The target is serine proteinase inhibitor IA-1 from Pleurotus.

Target sequence: SAGKFIVIFKNDVSEDKIRETKDEVIAEGGTITNEYNMPGMKGFAGELTPQSLTKFQGLQGDLIDSIEEDGIVTTQ

Starting minibinder sequence: MLRRDLRRELENLLRKVRKPGLSLDEVRAIFREFIRDVKEQRGFDNEELNRDGEAVVEFIRDNEGGLSPEIIHYIMVAMLTWAKKVIRFLAQ

In silico complex, binder last:
Amino acid sequence: SAGKFIVIFKNDVSEDKIRETKDEVIAEGGTITNEYNMPGMKGFAGELTPQSLTKFQGLQGDLIDSIEEDGIVTTQ
Amino acid sequence: MLRRDLRRELENLLRKVRKPGLSLDEVRAIFREFIRDVKEQRGFDNEELNRDGEAVVEFIRDNEGGLSPEIIHYIMVAMLTWAKKVIRFLAQ
Repeated sequence: SAGKFIVIFKNDVSEDKIRETKDEVIAEGGTITNEYNMPGMKGFAGELTPQSLTKFQGLQGDLIDSIEEDGIVTTQ
Repeated sequence: MLRRDLRRELENLLRKVRKPGLSLDEVRAIFREFIRDVKEQRGFDNEELNRDGEAVVEFIRDNEGGLSPEIIHYIMVAMLTWAKKVIRFLAQ
């Protein structure tokens, strides 16, 4: 019922911080389904709890470049 | 020369590259044309975004020897992520 999300970090965020963030997702009850690592696309896709989603939305503009529901490419 | 909202052009890009039977050379050409059109029509010059776009093109080239659903997914997410970053940059 909760959708999957794609979380993309800012380009200069360290690998350690990204790993820590993924660990938090798992610890909070979520899952990691895909991992991305190329210039301009460092991050992951996974199932996020409402707690994780709210926290990451608060990090947009800081550590996180974008959070989008997987499969929402064609909507506003 | 602007035809449409970049969001609609992103949707058209995704539809073009999802067609069955496309080679990776064709996908790369479609994405390179998309990059060129956005840069020419909007006149942006952002070094980080330019490098990110070229990295996507290089990834597609490097994988032309083997397509898998995972590689196709990765490429689609990369093109989408890049296009959305450009759209946000131009909206400022």

All structures and binding effects described here are computed, not measured.

## Mutant 1

Q: The binder's Ala78 rests on target Met41, and its Lys84 lies against target Glu68, forming a salt bridge. What follows from changing alanine 78 to arginine and lysine 84 to histidine?

A: The mutant is predicted to bind far worse, and no reliable bound arrangement emerges. Arginine may crowd Met41, while the shorter, mostly neutral histidine probably gives up the salt bridge.

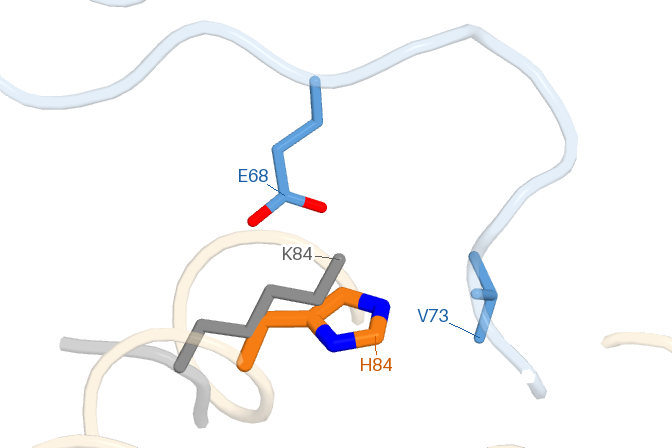
Lysine 84 to histidine, overlaid on the earlier pose, with the old side chain gray, the new one orange, and target Glu68 and Val73 blue. These views use one predicted model apiece and draw its polar contacts as dashes; only those that persist from model to model count as bonds in the text.

## Mutant 2

Q: Binder Val77 nestles among target Ile6, Tyr36 and Met41. How does valine 77 to leucine fare alongside lysine 84 to histidine, which again replaces the partner of target Glu68?

A: It is predicted to bind worse. Leu77 keeps valine's contacts and adds target Val73, but His84 only grazes target Glu68 and Ile72. The missing salt bridge is a plausible cause, though leucine may contribute.

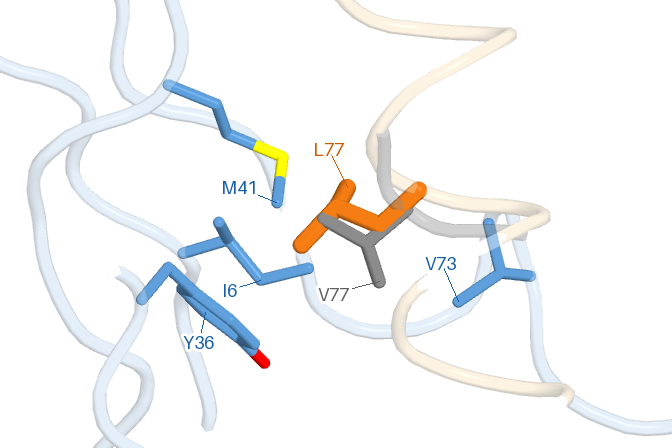
Valine 77 to leucine among target Ile6, Tyr36, Met41 and Val73.

## Mutant 3

Q: Neither Leu14 nor Leu80 of the binder touches the target steadily. What comes of leucine 14 to aspartate with leucine 80 to methionine?

A: The pair is predicted to be tolerated, with no gain. Neither new residue makes lasting contact, which may be why. The starting sequence remains the best design so far.

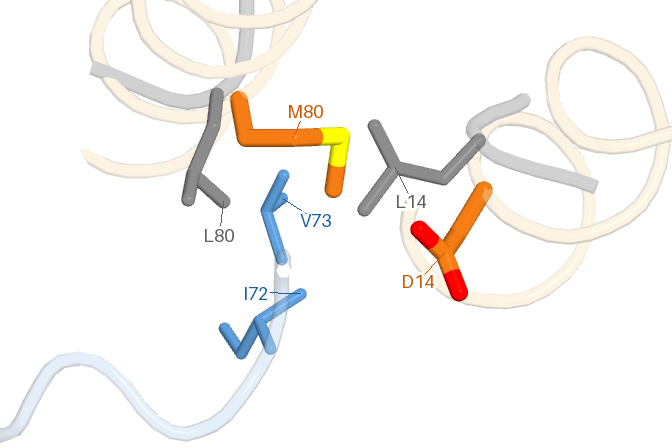
Leucine 80 to methionine and leucine 14 to aspartate, with target Ile72 and Val73.

## Mutant 4

Q: Binder Val56 brushes target Met38, and binder Ala78 sits against target Met41. What about valine 56 to leucine and alanine 78 to glutamate?

A: By the model, this mutant is far less likely to bind, and its placement is uncertain. As with arginine earlier, a long, charged side chain at 78 may suit the nonpolar methionine poorly, although neither swap is tested alone.

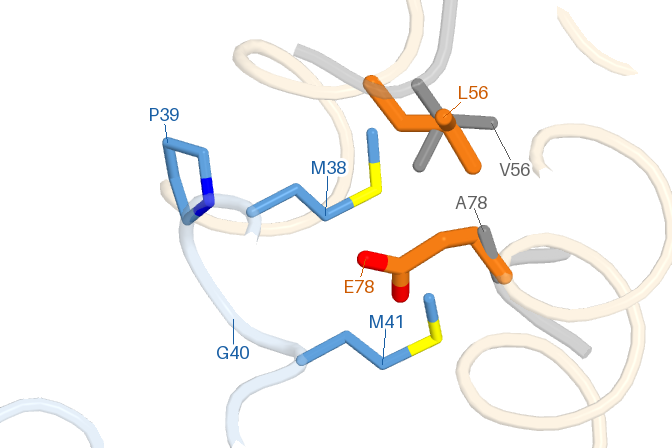
Alanine 78 to glutamate and valine 56 to leucine, overlaid on the earlier pose beside target Met38, Pro39, Gly40 and Met41.

## Mutant 5

Q: Binder Glu11 has no regular target partner, whereas binder Val77 meets target Ile6, Tyr36 and Met41. What do glutamate 11 to threonine and valine 77 to tryptophan do?

A: Together they are predicted to be severely damaging, leaving no trustworthy complex. The likelier cause is tryptophan: it is hydrophobic, but its double ring may not fit a space that suits valine.

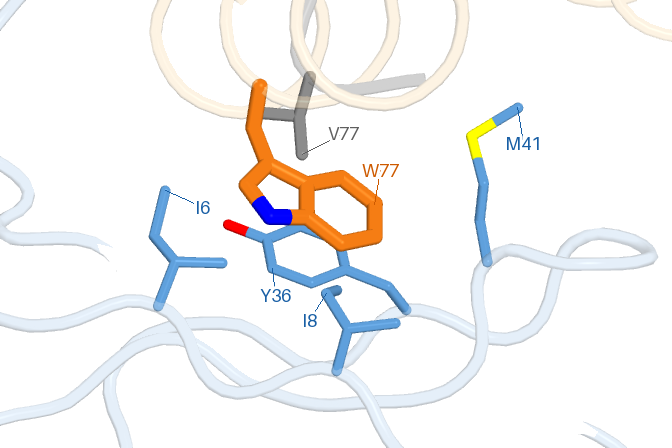
Valine 77 to tryptophan with target Ile6, Ile8, Tyr36 and Met41.

## Mutant 6

Q: The binder's loop residue Ser23 makes no lasting target contact, while its Lys84 pairs with target Glu68. How does serine 23 to threonine with lysine 84 to arginine compare?

A: Predicted binding is about the same, and the swaps are not kept. Arg84 preserves both the packing and the salt bridge with Glu68. Set beside the histidine mutants, this suggests that reach and positive charge matter here.

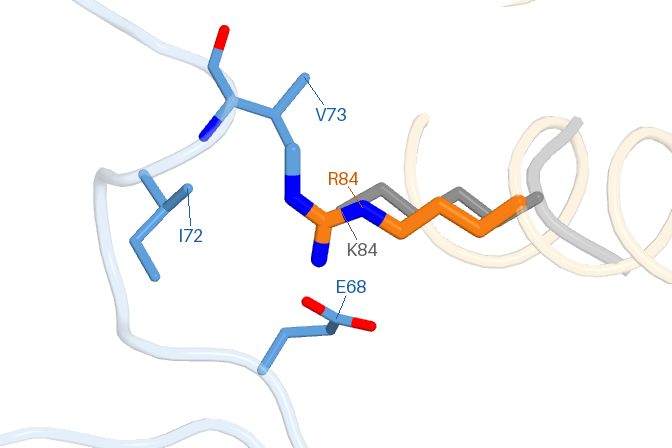
Lysine 84 to arginine near target Glu68, Ile72 and Val73.

## Mutant 7

Q: Binder Tyr74 lies against target Tyr36, Met38 and Met41 and hydrogen-bonds to the backbone of target Asn37; binder Val56 skims Met38. What results from valine 56 to tyrosine and tyrosine 74 to phenylalanine?

A: The model makes binding less likely. Tyr56 reaches both methionines, but Phe74 retains only Met41 and lacks the hydroxyl for the backbone bond. Elsewhere, binder His73 gains a hydrogen bond to target Asp70, and binder Glu48 loses one to target Asn11. The new contacts apparently cannot offset the losses.

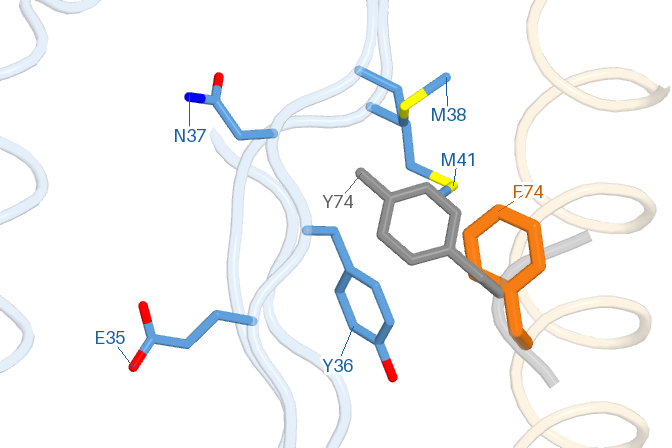
Tyrosine 74 to phenylalanine beside target Tyr36, Asn37, Met38 and Met41.

## Mutant 8

Q: Binder Ala78 touches target Met41, and binder Glu11 has no stable target contact. What if the swaps are glutamate 11 to tyrosine and alanine 78 to glycine?

A: They are predicted to be tolerated, and the best design so far stands. Tyr11 finds no steady partner, and Gly78 lightly touches target Met38 and Met41. Position 78 seems to accept shrinking more readily than a large, charged replacement.

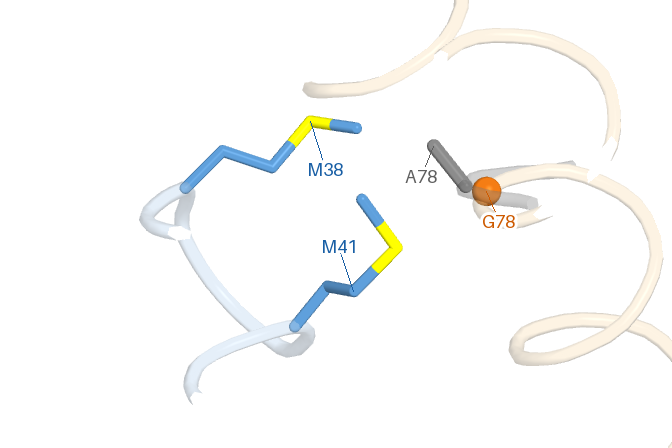
Alanine 78 to glycine next to target Met38 and Met41.

## Mutant 9

Q: Binder Glu48 hydrogen-bonds to target Asn11, and binder Tyr74 bonds to the target's Asn37 backbone while contacting its Tyr36, Met38 and Met41. How do glutamate 48 to aspartate and tyrosine 74 to phenylalanine fare?

A: Worse binding is predicted. Phe74 keeps the ring's packing partners this time but loses the backbone bond, and the shorter Asp48 no longer holds Asn11. One or both hydrogen bonds therefore seem to matter.

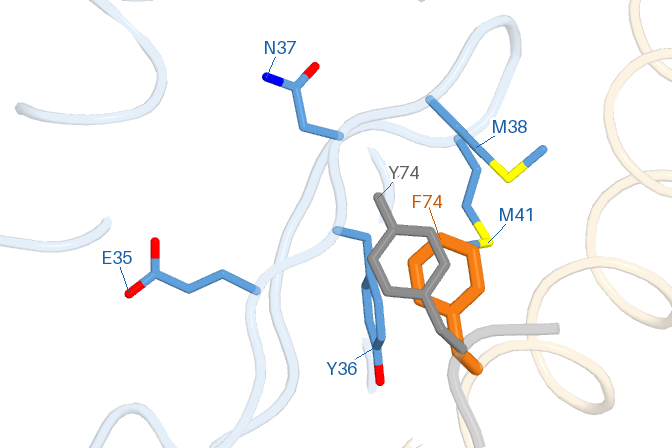
Tyrosine 74 to phenylalanine with target Glu35, Tyr36, Asn37, Met38 and Met41.

## Mutant 10

Q: Binder Met76 lacks a steady target contact, and binder Lys85 hydrogen-bonds to the backbone of target Gly40. What follows from methionine 76 to lysine and lysine 85 to arginine?

A: This mutant is predicted to bind far better and becomes the best design so far. Lys76 has no firm partner, and Arg85 only brushes target Asn11, Gly40 and Asp65. Elsewhere, binder Arg18 gains a salt bridge to target Glu68 and binder Asp52 settles against target Pro39, while binder Lys84 loses its packing against Glu68. Added positive charge near an acidic surface, or a small shift in seating, may be responsible; neither swap can be credited alone.

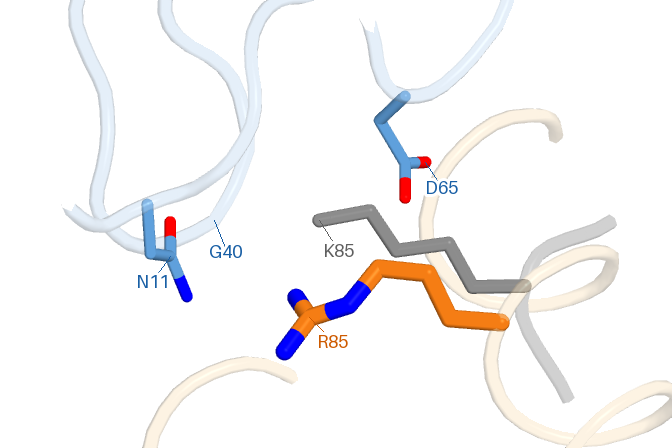
Lysine 85 to arginine near target Asn11, Gly40 and Asp65.

## Mutant 11

Q: Binder Asp52 now leans on target Pro39, while binder Ser23 still has no regular target partner. What do serine 23 to threonine and aspartate 52 to threonine bring?

A: Binding is about as likely as before, by the model, and neither swap is retained. Thr52 rests on target Gly40. Binder Arg85 gains a hydrogen bond to target Asn11 and a salt bridge to target Asp65, but binder Thr81 loses its packing against target Ile8. Gains and losses may cancel.

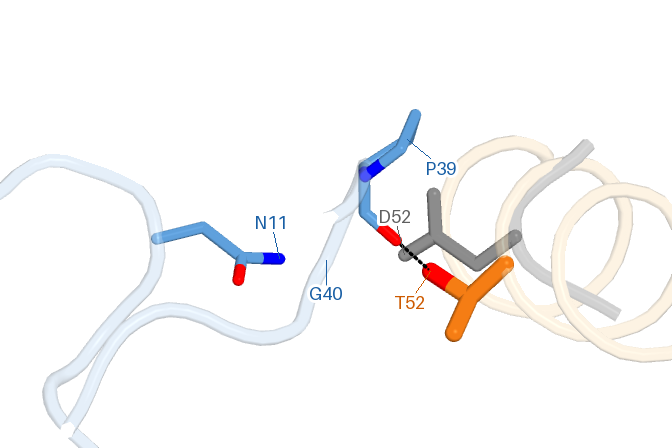
Aspartate 52 to threonine beside target Asn11, Pro39 and Gly40.

## Mutant 12

Q: In the best design so far, His73 hydrogen-bonds to target Tyr36 and lies against that residue and target Val73; binder Asp52 meets target Pro39. What about aspartate 52 to serine with histidine 73 to asparagine?

A: The combination is predicted to be highly damaging. Asn73 keeps the hydrogen bond but loses the ring's packing, and Ser52 only skims target Pro39 and Gly40. Keeping the polar link apparently does not make up for looser packing at these sites.

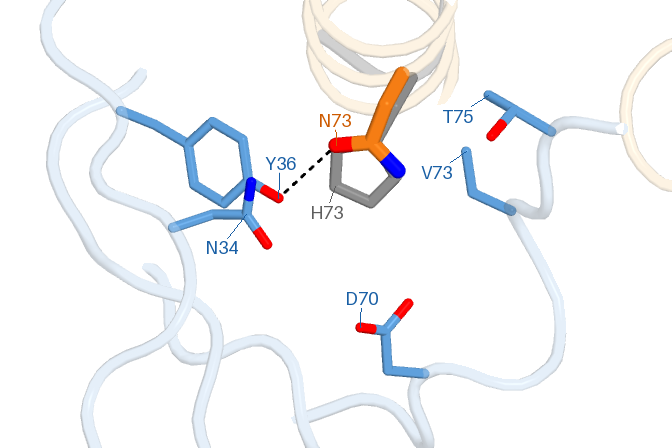
Histidine 73 to asparagine with target Asn34, Tyr36, Asp70 and Val73.

## Mutant 13

Q: Binder Tyr74 engages the target's Tyr36, Met38, Met41 and Asn37 backbone, and binder Thr81 touches target Ile8. What is the effect of tyrosine 74 to leucine and threonine 81 to glutamate?

A: Far worse binding is predicted, with no dependable structure of the complex. Leucine lacks both ring and hydroxyl, and glutamate would put a charge beside nonpolar Ile8. Either could explain the result.

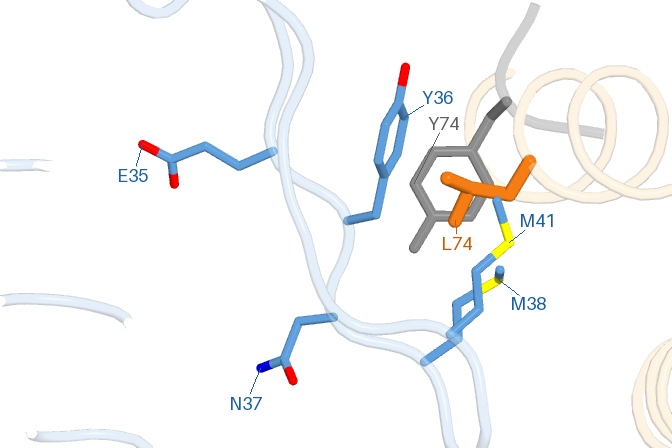
Tyrosine 74 to leucine near target Tyr36, Asn37, Met38 and Met41.

## Mutant 14

Q: Binder Asp52 contacts target Pro39, and binder His73 contacts target Tyr36 and Val73. How do aspartate 52 to phenylalanine and histidine 73 to valine compare?

A: The model finds this mutant much less likely to bind and cannot place it with confidence. Valine offers neither histidine's flat ring nor its side-chain hydrogen bond, and phenylalanine may be too bulky beside the target's Pro39 loop.

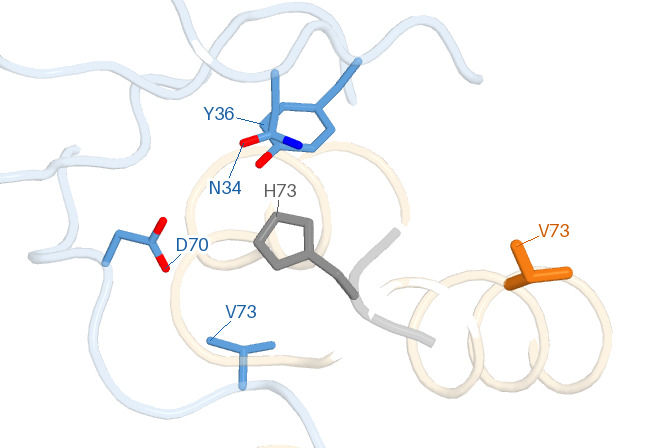
Histidine 73 to valine, overlaid on the earlier pose with target Asn34, Tyr36, Asp70 and Val73.

## Mutant 15

Q: Binder Glu48 hydrogen-bonds to target Asn11, and binder Arg88 forms a salt bridge with target Asp65. What comes of glutamate 48 to tyrosine and arginine 88 to proline?

A: These swaps are predicted to be very damaging, and no convincing bound position is found. Both polar links are probably lost. Proline, which has no backbone amide hydrogen, may also disturb the binder's fourth helix.

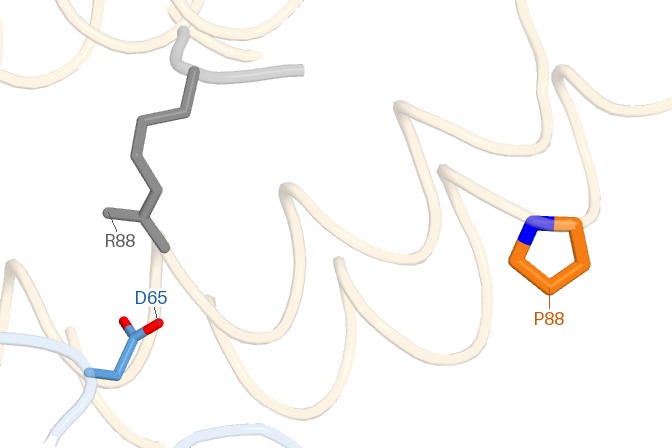
Arginine 88 to proline, overlaid on the earlier pose beside target Asp65.

## Mutant 16

Q: Phe31 and Asp37, in the binder's second helix, make no sustained target contact. What happens with phenylalanine 31 to isoleucine and aspartate 37 to leucine?

A: The pair is predicted to be advantageous and joins the best design so far. Neither new residue steadily touches the target, so contacts do not explain the gain. An effect on the binder's own fold is possible, since leucine favors helices more than aspartate does.

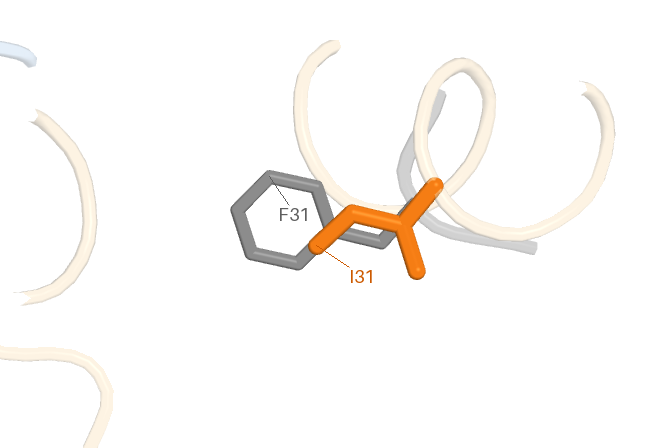
Phenylalanine 31 to isoleucine, with no target residue close enough to draw.

## Mutant 17

Q: The binder's Asn46, in a loop, and Glu54, in its third helix, make no sustained target contact. What happens with asparagine 46 to histidine and glutamate 54 to glutamine?

A: Predicted binding is essentially unchanged, and the swaps are left behind. His46 and Gln54 also lack steady partners, which probably accounts for it.

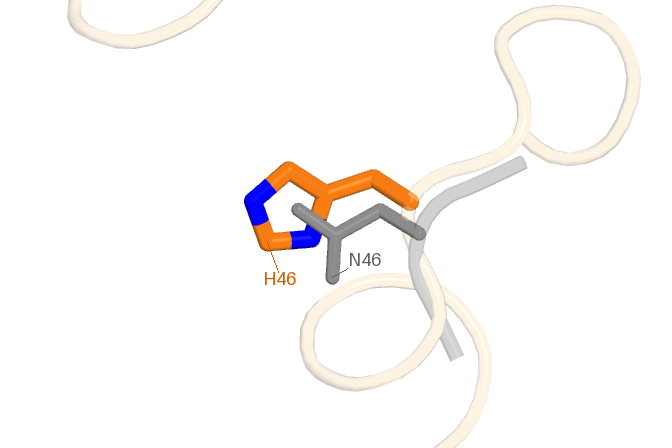
Asparagine 46 to histidine, with no target residue near enough to show.

## What the predictions favor

The best design overall is mutant 16: MLRRDLRRELENLLRKVRKPGLSLDEVRAIIREFIRLVKEQRGFDNEELNRDGEAVVEFIRDNEGGLSPEIIHYIKVAMLTWAKRVIRFLAQ

It carries phenylalanine 31 to isoleucine, aspartate 37 to leucine, methionine 76 to lysine and lysine 85 to arginine. It is predicted to bind far better than the start, with a confidently modelled interface.

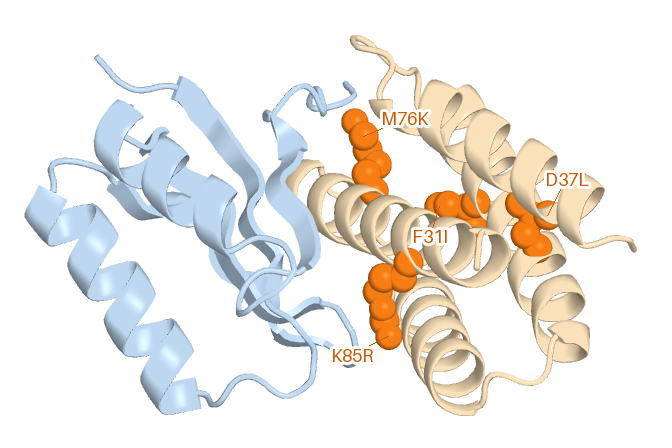
The final complex, with the target pale blue, the binder pale orange and side chains that differ from the start as orange spheres.

The predictions favor a helix fitted closely to the target's hydrophobic patch of Ile6, Ile8, Tyr36, Met38 and Met41. On the binder, that means rings able to hydrogen-bond at His73 and Tyr74, a modest nonpolar side chain at Val77, a small residue at 78 and a compact, uncharged one at Thr81. From the third helix, binder Val56 and Phe59 cover target Met38, while binder Asp52 and Ala55 meet target Pro39.

Around that patch, the model favors long, positive side chains facing acidic ones: binder Arg18 and lysine or arginine at 84 for target Glu68, and binder Arg88 for target Asp65. Binder Glu48 and Asp52 supply hydrogen bonds to target Asn11. Binder Lys76, which ends up against target Ile72, is favored together with Arg85, as is the binder's Ile31 and Leu37 pair outside the interface.

Because every swap comes paired with another, the cautions are inferences. The predictions argue against great bulk at binder position 77, long charged residues at 78 or 81, histidine at 84, proline at 88, and giving up the rings at 73 and 74 or the hydrogen bonds from 48 and 74.